# Designing a minibinder against YcfA from Stella humosa

The target was the putative RNA binding protein YcfA (HicA-like mRNA interferase family): MKKGRDIVAVLLAHGFVLVRQKGSHRQYRAEIKGALRLVTLSCADNDEPAPGTLAAIVRQSALDRALFR

The starting design was a 94-residue minibinder: GVEFVAIEENGDYAIEIYKDDEIAYVIIRTNDKDVKEIVKKALKLAKEKGVIRENKDLFLFILLPDGKDIDIWIDKDDGSYTEEEIIEKVLSKL

Backbone model:
């Protein structure tokens, strides 16, 4: 997973839709495994995510970590 | 980017705390529609972890057992906010 756009592609592929954007922050929403999930992404499409960012996205999305490799 | 800070969860609720340079995030999923005490717990946890600051926005998201959700965005430029003010905003959206 090299860029913010790669993260967004995984979210969109699993039913997340963009529901809010404020400044550099985008919020995506989906129902995953019967629960409402909200993922906040502060990484721009062409930026490499910070080391902890991916772990936070996996937790927020409830998606399998392997999807973001 | 957004960073995981803390979690408090059990069979009744989950509270997750995240942060970045601009926003403190308090995410609550609860089986109890009486959210006042859970919101108090979540704000206490966020404060203890040092994520609530005057120079940051606060985003609060609450998923209720009937699938209804409440989201509250408190802009740092709107002045300071107290726990009581935040709880009043939550209750007004029930």
């Amino acid at each position: 997973m090299k860029k913010g756009r790669d993260i967004v592609a995984v979210l969109l592929a699993h039913g997340f839709v963009l529901v809010r954007q404020k400044g550099s922050h985008r919020q995506y929403r989906a129902e995953i495994k019967g629960a409402l999930r909200l993922v906040t992404l502060s990484c721009a499409d062409n930026d490499e995510p910070a080391p902890g960012t991916l772990a936070a996205i996996v937790r927020q999305s409830a998606l399998d970590r392997a999807l973001f490799r | 980017g957004v960073e995981f800070v803390a979690i408090e969860e059990n069979g009744d609720y989950a509270i997750e705390i995240y942060k970045d340079d601009e926003i403190a995030y308090v995410i609550i999923r609860t089986n109890d529609k009486d959210v006042k005490e859970i919101v108090k717990k979540a704000l206490k946890l966020a404060k203890e972890k040092g994520v609530i600051r005057e120079n940051k926005d606060l985003f609060l998201f609450i998923l209720l057992p009937d699938g209804k959700d409440i989201d509250i965005w408190i802009d740092k430029d709107d002045g300071s906010y107290t726990e009581e003010e935040i709880i009043e905003k939550v209750l007004s959206k029930l």

The site spanned target strands bearing R20, K22, H25, Q27, R29, L36, L38 and T40, adjoining loops, and a helical patch including T53, A56, R59 and Q60. All structures and binding outcomes here were predicted from modelled interfaces, not measured.

Each variant was built from the best design so far and compared with it. Residues belong to the binder unless labelled as the target's.

## Variant 1

Following F4→L, F59→W, G67→M and D71→A, predicted binding was greatly enhanced. The starting design could not be docked reliably, but now W59 lay against target K22 and H25, and A71 against target R20. In a loop, M67 touched target E31 and L36 and hydrogen-bonded through its backbone to target R29. L4 made no consistent contact. The larger side chains at 59 and 67 plausibly supplied more surface to bury, though neither was tested alone. All four substitutions were carried forward.

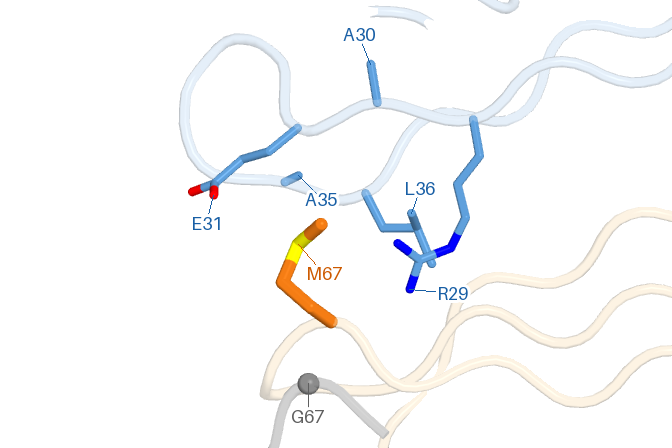
G67→M near target R29, E31 and L36, with the old side chain gray, the new one orange and target residues blue. These views use one predicted model apiece and draw its polar contacts as dashes; some don't hold up in repeat predictions, and the text doesn't count them.

## Variant 2

The model estimated that Y18→M, W59→F, F61→S and M67→E diminished binding. M18 only grazed target A56 and Q60, where tyrosine had rested. F59 exchanged target K22 for Q27 and T40. S61 hydrogen-bonded to target Q27 but gave up target L38, while E67 kept the backbone bond but left target E31, possibly through charge repulsion. Lost packing seemed to outweigh the new polar contacts, and the variant was discarded.

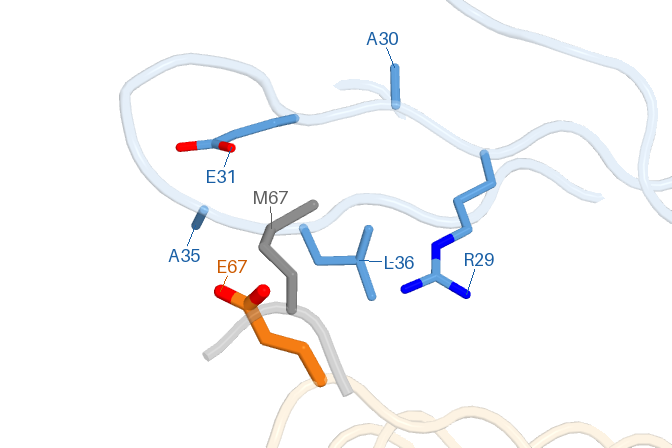
M67→E near target R29, E31 and L36.

## Variant 3

Incorporating Y25→H, F61→H, L63→V and D75→L was expected to reduce affinity. H25 hydrogen-bonded to target T40 instead of target H25. On strand 4, H61 lost target Q27, and the shorter V63 lost target L38 and scarcely reached target L36. L75 still touched target K22 but could not form aspartate's salt bridge. Thinner coverage of the target leucines may have contributed. Variant 1 remained the best design so far.

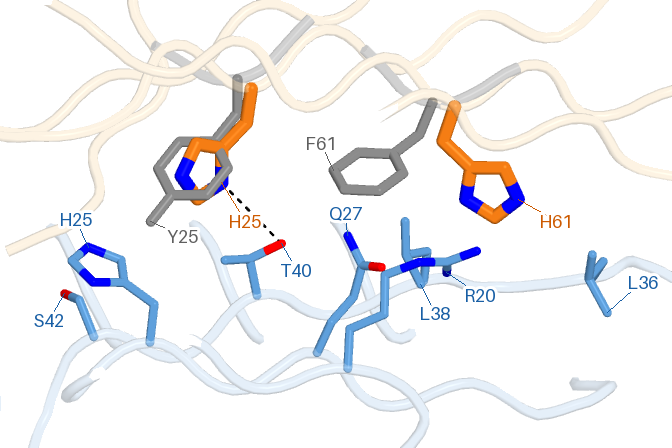
Y25→H and F61→H near target H25, Q27, L38 and T40.

## Variant 4

Carrying F61→E, L63→E and I70→W, the binder was severely impaired in predicted binding. No reliable complex emerged. F61 and L63 had both covered target L38, so the substitutions brought two carboxylates toward a nonpolar patch, where shedding their water would be costly. I70 had made no steady target contact, but a bulky tryptophan could have disturbed strand 5. None was kept.

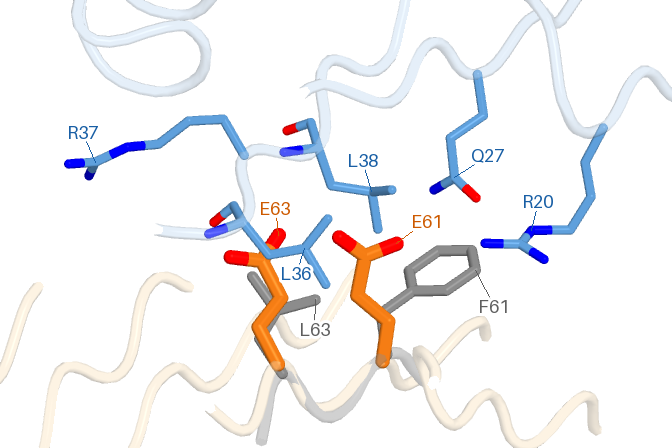
F61→E and L63→E, overlaid on the earlier design's pose, near target Q27, L36 and L38.

## Variant 5

In the calculations, E22→M, W59→F and M67→Y appeared to compromise binding badly, leaving the binder's placement uncertain. Methionine could not reproduce the hydrogen bond from E22 to target H25, and phenylalanine offered less surface than W59. A rigid tyrosine may also have fitted against target E31 and L36 less easily than flexible M67. The variant was rejected.

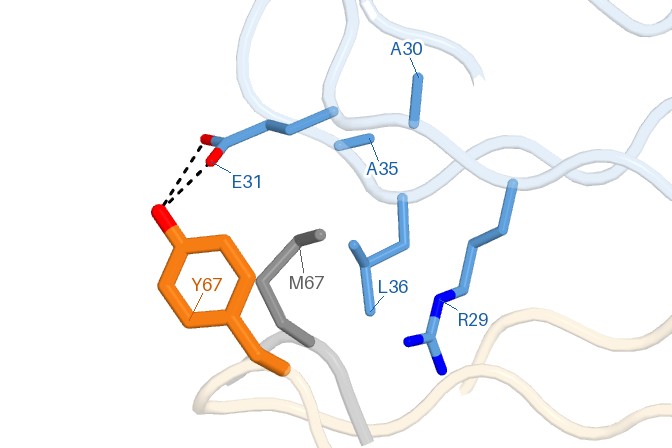
M67→Y near target R29, E31 and L36.

## Variant 6

Following I23→L, V35→I, F61→E and L63→I, modelled binding was greatly enhanced. L23 still touched target H25, I63 still covered target L36 and L38, and helical I35 had no steady target contact. E61 stayed against target L38 and hydrogen-bonded to target Q27. Elsewhere, D20 and the V2 backbone gained hydrogen bonds to target S42, while the W59 contact with target K22 and the A71 contact with target R20 lapsed.

Unlike in variant 4, glutamate at 61 was accommodated, perhaps because position 63 stayed hydrophobic. No single substitution could be credited, and all four entered the best design so far.

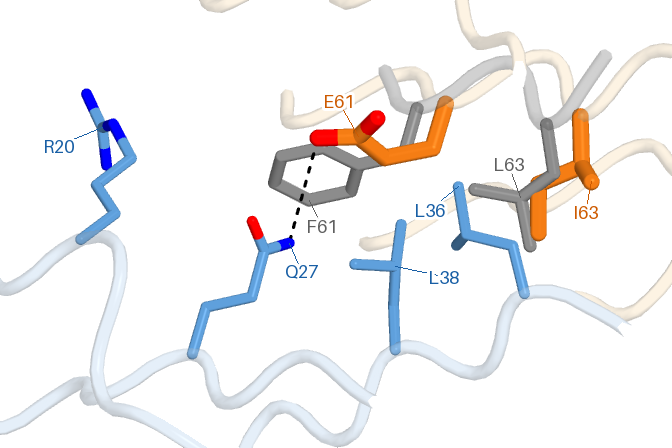
F61→E and L63→I near target Q27, L36 and L38.

## Variant 7

The model estimated that L4→M, I7→V, D20→E and W59→M sharply diminished binding. It found no dependable docking arrangement. W59 had spanned target R20, H25 and T40, a breadth methionine would struggle to match. Lengthening D20 may have misaligned its hydrogen bonds to target H25 and S42, while both strand 1 substitutions altered side chains beside target R59. Variant 6 was retained.

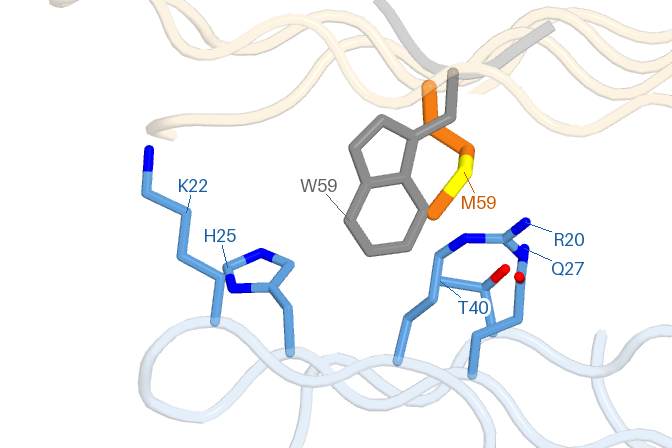
W59→M near target R20, H25 and T40.

## Variant 8

Incorporating L23→G, D57→S, W59→F and M67→E was expected to reduce affinity steeply, and the complex could not be modelled with confidence. Glycine removed the side chain that had touched target H25, and serine removed the charge paired with target K22. The smaller ring at 59 and the acid near target E31 repeated substitutions from variant 2. These were all set aside.

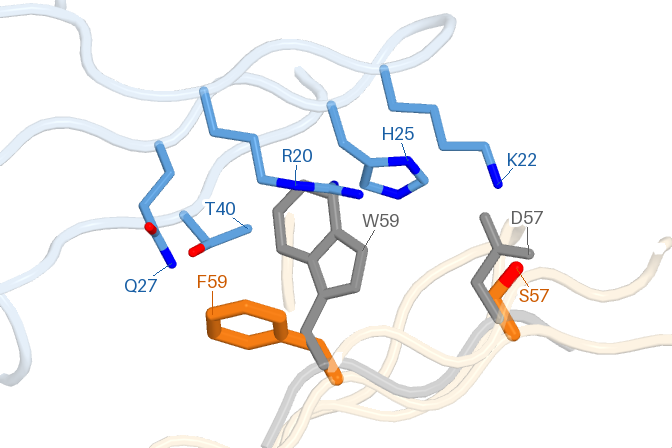
W59→F and D57→S, overlaid on the earlier design's pose, near target R20, K22 and H25.

## Variant 9

Carrying L58→F, E61→F and A71→D, the binder was improved in predicted binding. Two of these restored starting residues. F61 traded the hydrogen bond to target Q27 for packing against it and still covered target L38. D71 formed a salt bridge with target R20, where alanine had no longer made steady contact. F58, like leucine before it, had no consistent partner on the target, and V2 shifted from target S42 to T53 and A56.

The added charge pair and aromatic surface offered a plausible explanation, suggesting that earlier gains need not have come from A71 or E61. This became the best design so far.

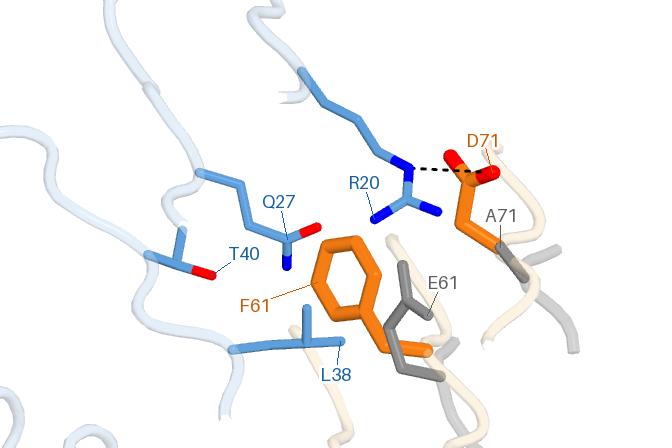
E61→F and A71→D near target R20, Q27 and L38.

## Variant 10

In the calculations, L4→I, Y18→S, L23→G and L43→I appeared to compromise binding severely. No trustworthy pose remained. Serine removed the ring lying across target A56 and Q60, and glycine stripped away the side chain against target H25. These losses seemed likelier causes than the conservative changes at L4, beside target R59, and L43, in the binder's helix. Nothing was carried forward.

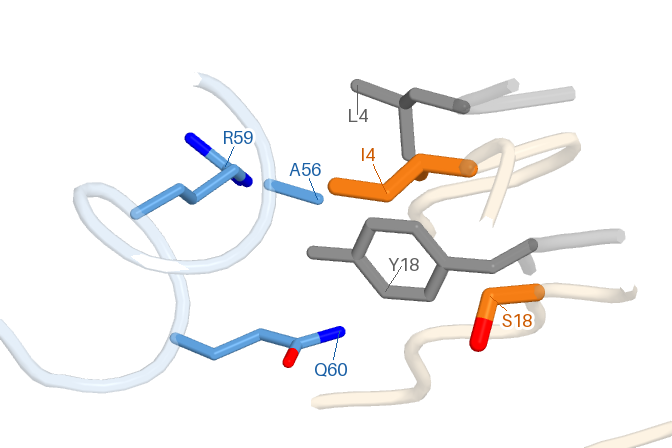
Y18→S and L4→I near target A56, R59 and Q60.

## Variant 11

Following L4→I, I27→G and W73→D, predicted binding was greatly reduced, with no well-defined complex. L4, I27 and W73 had rested against target R59, Q60 and K22, respectively. Aspartate might in principle pair with that lysine, but it lacked tryptophan's broad surface, and glycine could have loosened strand 3. The variant was dropped.

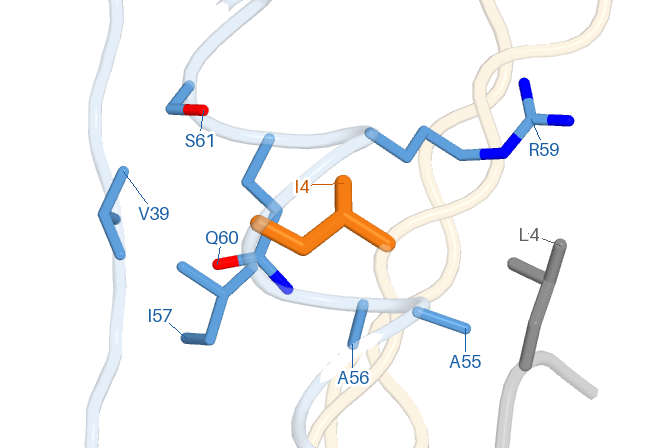
L4→I, overlaid on the earlier design's pose, near target A56, R59 and Q60.

## Variant 12

The model estimated that E22→V, Y25→H and R29→Q strongly diminished binding. The binder still docked, but each position lost its hydrogen bond: 22 to target S24, 25 to target Q60, and 29 to the backbone of target L36. Glutamine removed a positive charge close to target R37, and D75 gained a salt bridge to target K22, yet these evidently did not compensate. Variant 9 remained the best design so far.

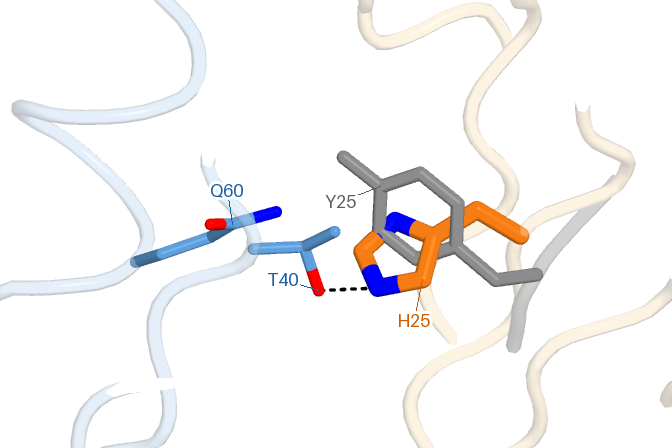
Y25→H near target T40 and Q60.

## Variant 13

Incorporating L4→K, M67→P and D71→E was expected to reduce affinity drastically. The binder's position became uncertain. Lysine put a positive charge where leucine had touched target R59. Proline, rigid and lacking an amide hydrogen, may have disrupted the loop's backbone bond to target R29. Glutamate kept the charge facing target R20 but changed its reach. None was adopted.

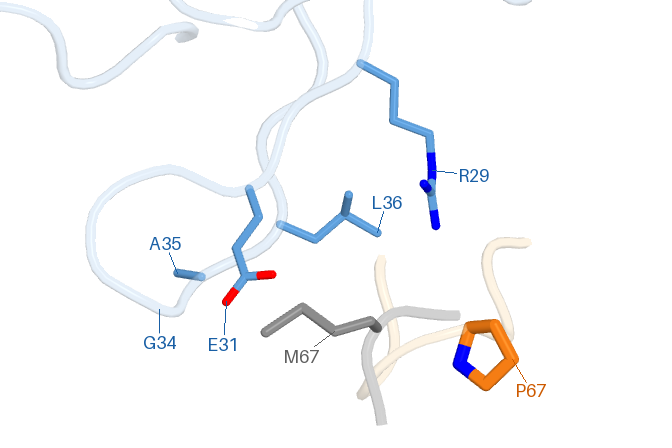
M67→P, overlaid on the earlier design's pose, near target R29, E31 and L36.

## Variant 14

Carrying E9→D, E16→Q, R29→L and D69→Y, the binder was greatly impaired in predicted binding and had no reliable placement. E9 had merely brushed target R59, but E16 had formed a salt bridge with it, and D69 with target R20 and R29. Neutralizing both acids probably mattered, as may the loss of the binder's R29 hydrogen bond to target L36. The variant was discarded.

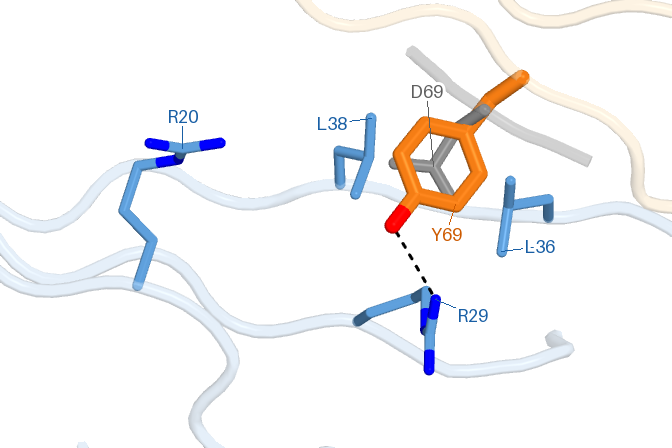
D69→Y near target R20, R29, L36 and L38.

## Variant 15

In the calculations, L4→I, I63→E and M67→E appeared to compromise binding heavily. Docking was inconclusive. Besides reshaping the side chain against target R59, the substitutions charged two hydrophobic residues that had covered target L36, one of them also beside the acidic target E31. As in variant 4, glutamate at 63 seemed ill-suited to the leucine patch. Variant 9 was retained.

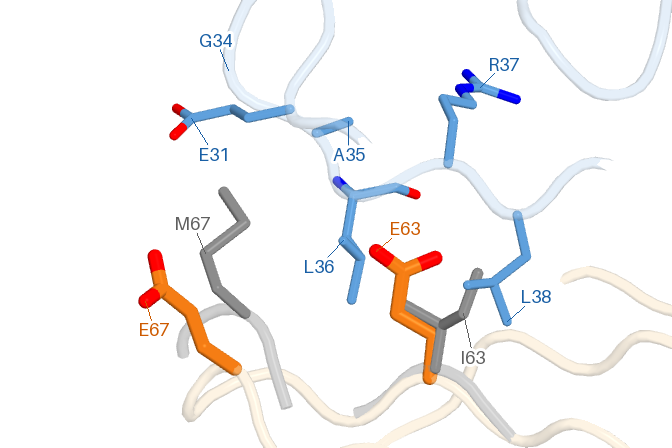
M67→E and I63→E, overlaid on the earlier design's pose, near target E31, L36 and L38.

## Variant 16

Following E9→L, Y18→L, R29→G and M67→Q, modelled binding was sharply reduced, and no dependable pose was found. Position 9 lost its charge near target R59, position 18 its ring against target A56 and Q60, and position 29 the side chain bonded to target L36. Glutamine approximated methionine's length, but its polar tip may have suited that leucine less well. All were rejected.

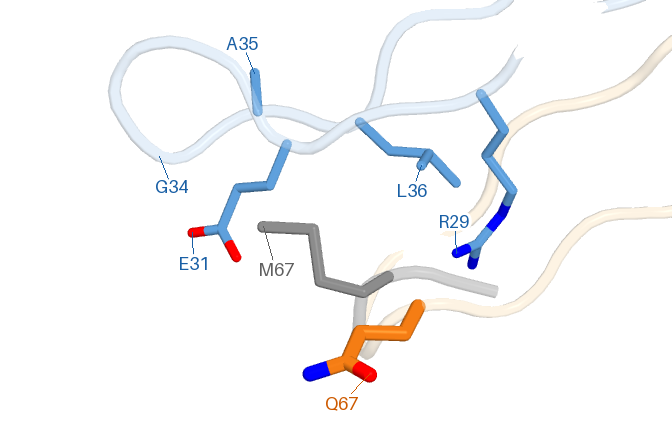
M67→Q, overlaid on the earlier design's pose, near target R29, E31 and L36.

## Variant 17

The model estimated that E16→A, L23→I, D69→Q and D71→E greatly diminished binding, leaving the complex unresolved. Isoleucine at 23 had touched target H25 in earlier designs, making it a less likely cause. More plausibly, removing the charges at 16 and 69 cost the salt bridges to target R59, R20 and R29, and a longer acid at 71 could not make up for them. The variant was set aside.

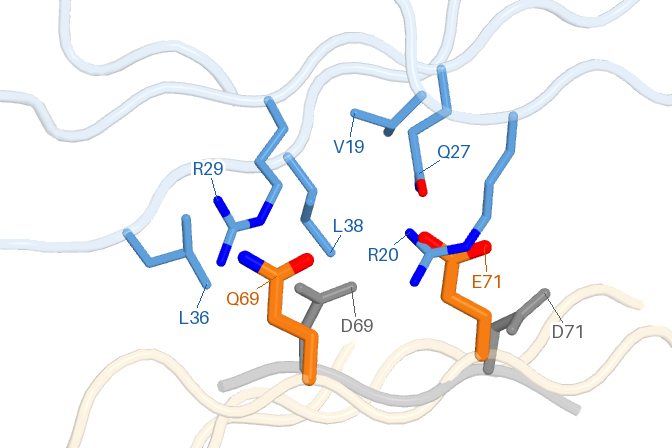
D69→Q and D71→E, overlaid on the earlier design's pose, near target R20 and R29.

## Variant 18

Incorporating Y18→H, I27→K and D69→E was expected to reduce affinity greatly. No convincing pose emerged. Y18 and I27 had both lain against target Q60, and their replacements were more polar, with lysine adding positive charge near a basic surface. E69 preserved the charge facing target R20 and R29, so extra length may have mattered, although the accompanying changes prevented that conclusion. None was kept.

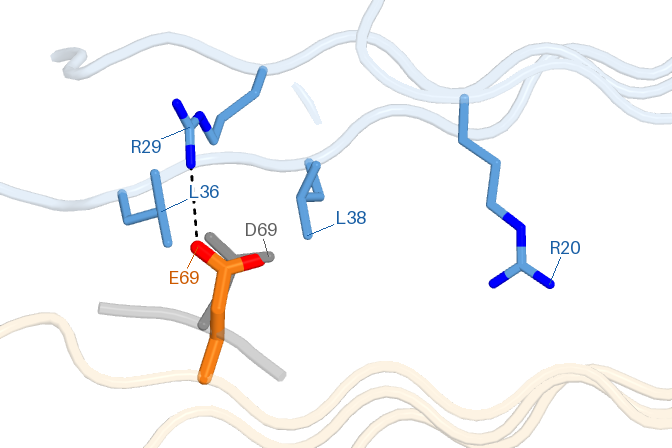
D69→E near target R20, R29, L36 and L38.

## Variant 19

Carrying D20→S, I27→M, D69→Y and D71→N, the binder was severely impaired in predicted binding and could not be placed reliably. Three aspartates were gone: the one hydrogen-bonded to target H25 and S42, and the pair engaging target R20 and R29. Neutral replacements could not form salt bridges, which probably mattered more than the milder change at 27, beside target Q60. The variant was discarded.

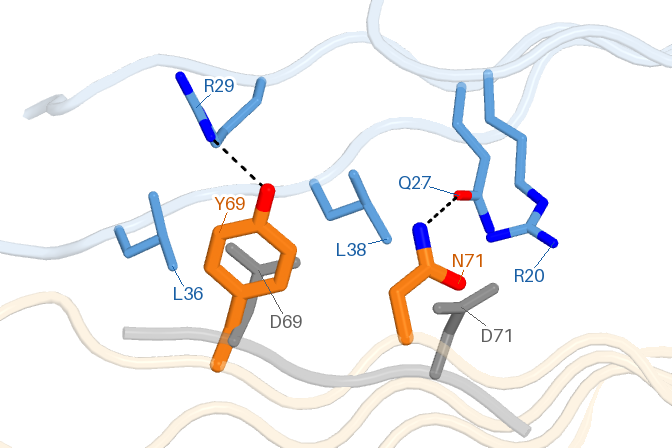
D69→Y and D71→N near target R20 and R29.

## The final design and what the target favored

The best design overall was variant 9: GVELVAIEENGDYAIEIYKDDELAYVIIRTNDKDIKEIVKKALKLAKEKGVIRENKDFWLFIILPDMKDIDIWIDKDDGSYTEEEIIEKVLSKL

It carried F4→L, I23→L, V35→I, L58→F, F59→W, L63→I and G67→M. Its interface was modelled with confidence, and its predicted binding far exceeded that of the starting design.

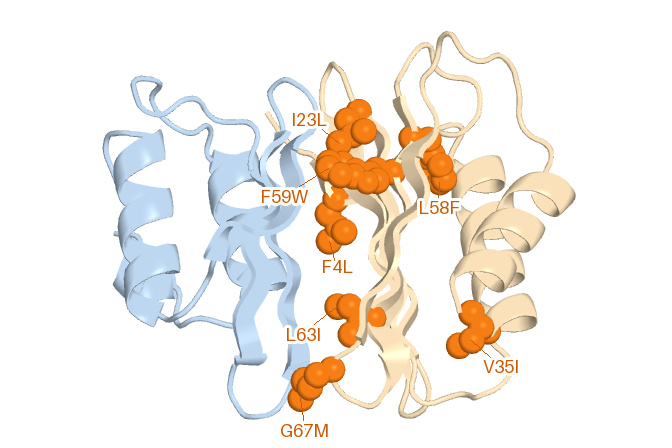
The final complex, with the target pale blue, the binder pale orange and side chains differing from the start shown as orange spheres.

Because substitutions always came in groups, preferences at individual positions remained inferences. The predictions favored hydrophobic cover for target L36 and L38, supplied by F61, I63 and M67, with glutamate accommodated at 61 in one setting. They also favored broad aromatic side chains at W59 and W73, against target R20 and K22, and at Y18, against target A56 and Q60. Aliphatic V2, L4 and I27 completed the contact with the target's helical patch, while L23 met target H25.

Around this packing, the predictions favored acids facing the target's arginines: E16 for R59, D69 for R20 and R29, and D71 for R20. Hydrogen-bonding side chains were favored at D20, E22 and Y25, and at the binder's R29 despite its proximity to target R37.

The changes to avoid, according to the predictions, were shrinking the rings at 18, 59 and 73, placing acids at 63 or 67, introducing glycine into strand 3, and neutralizing the acids at 16, 20 and 69.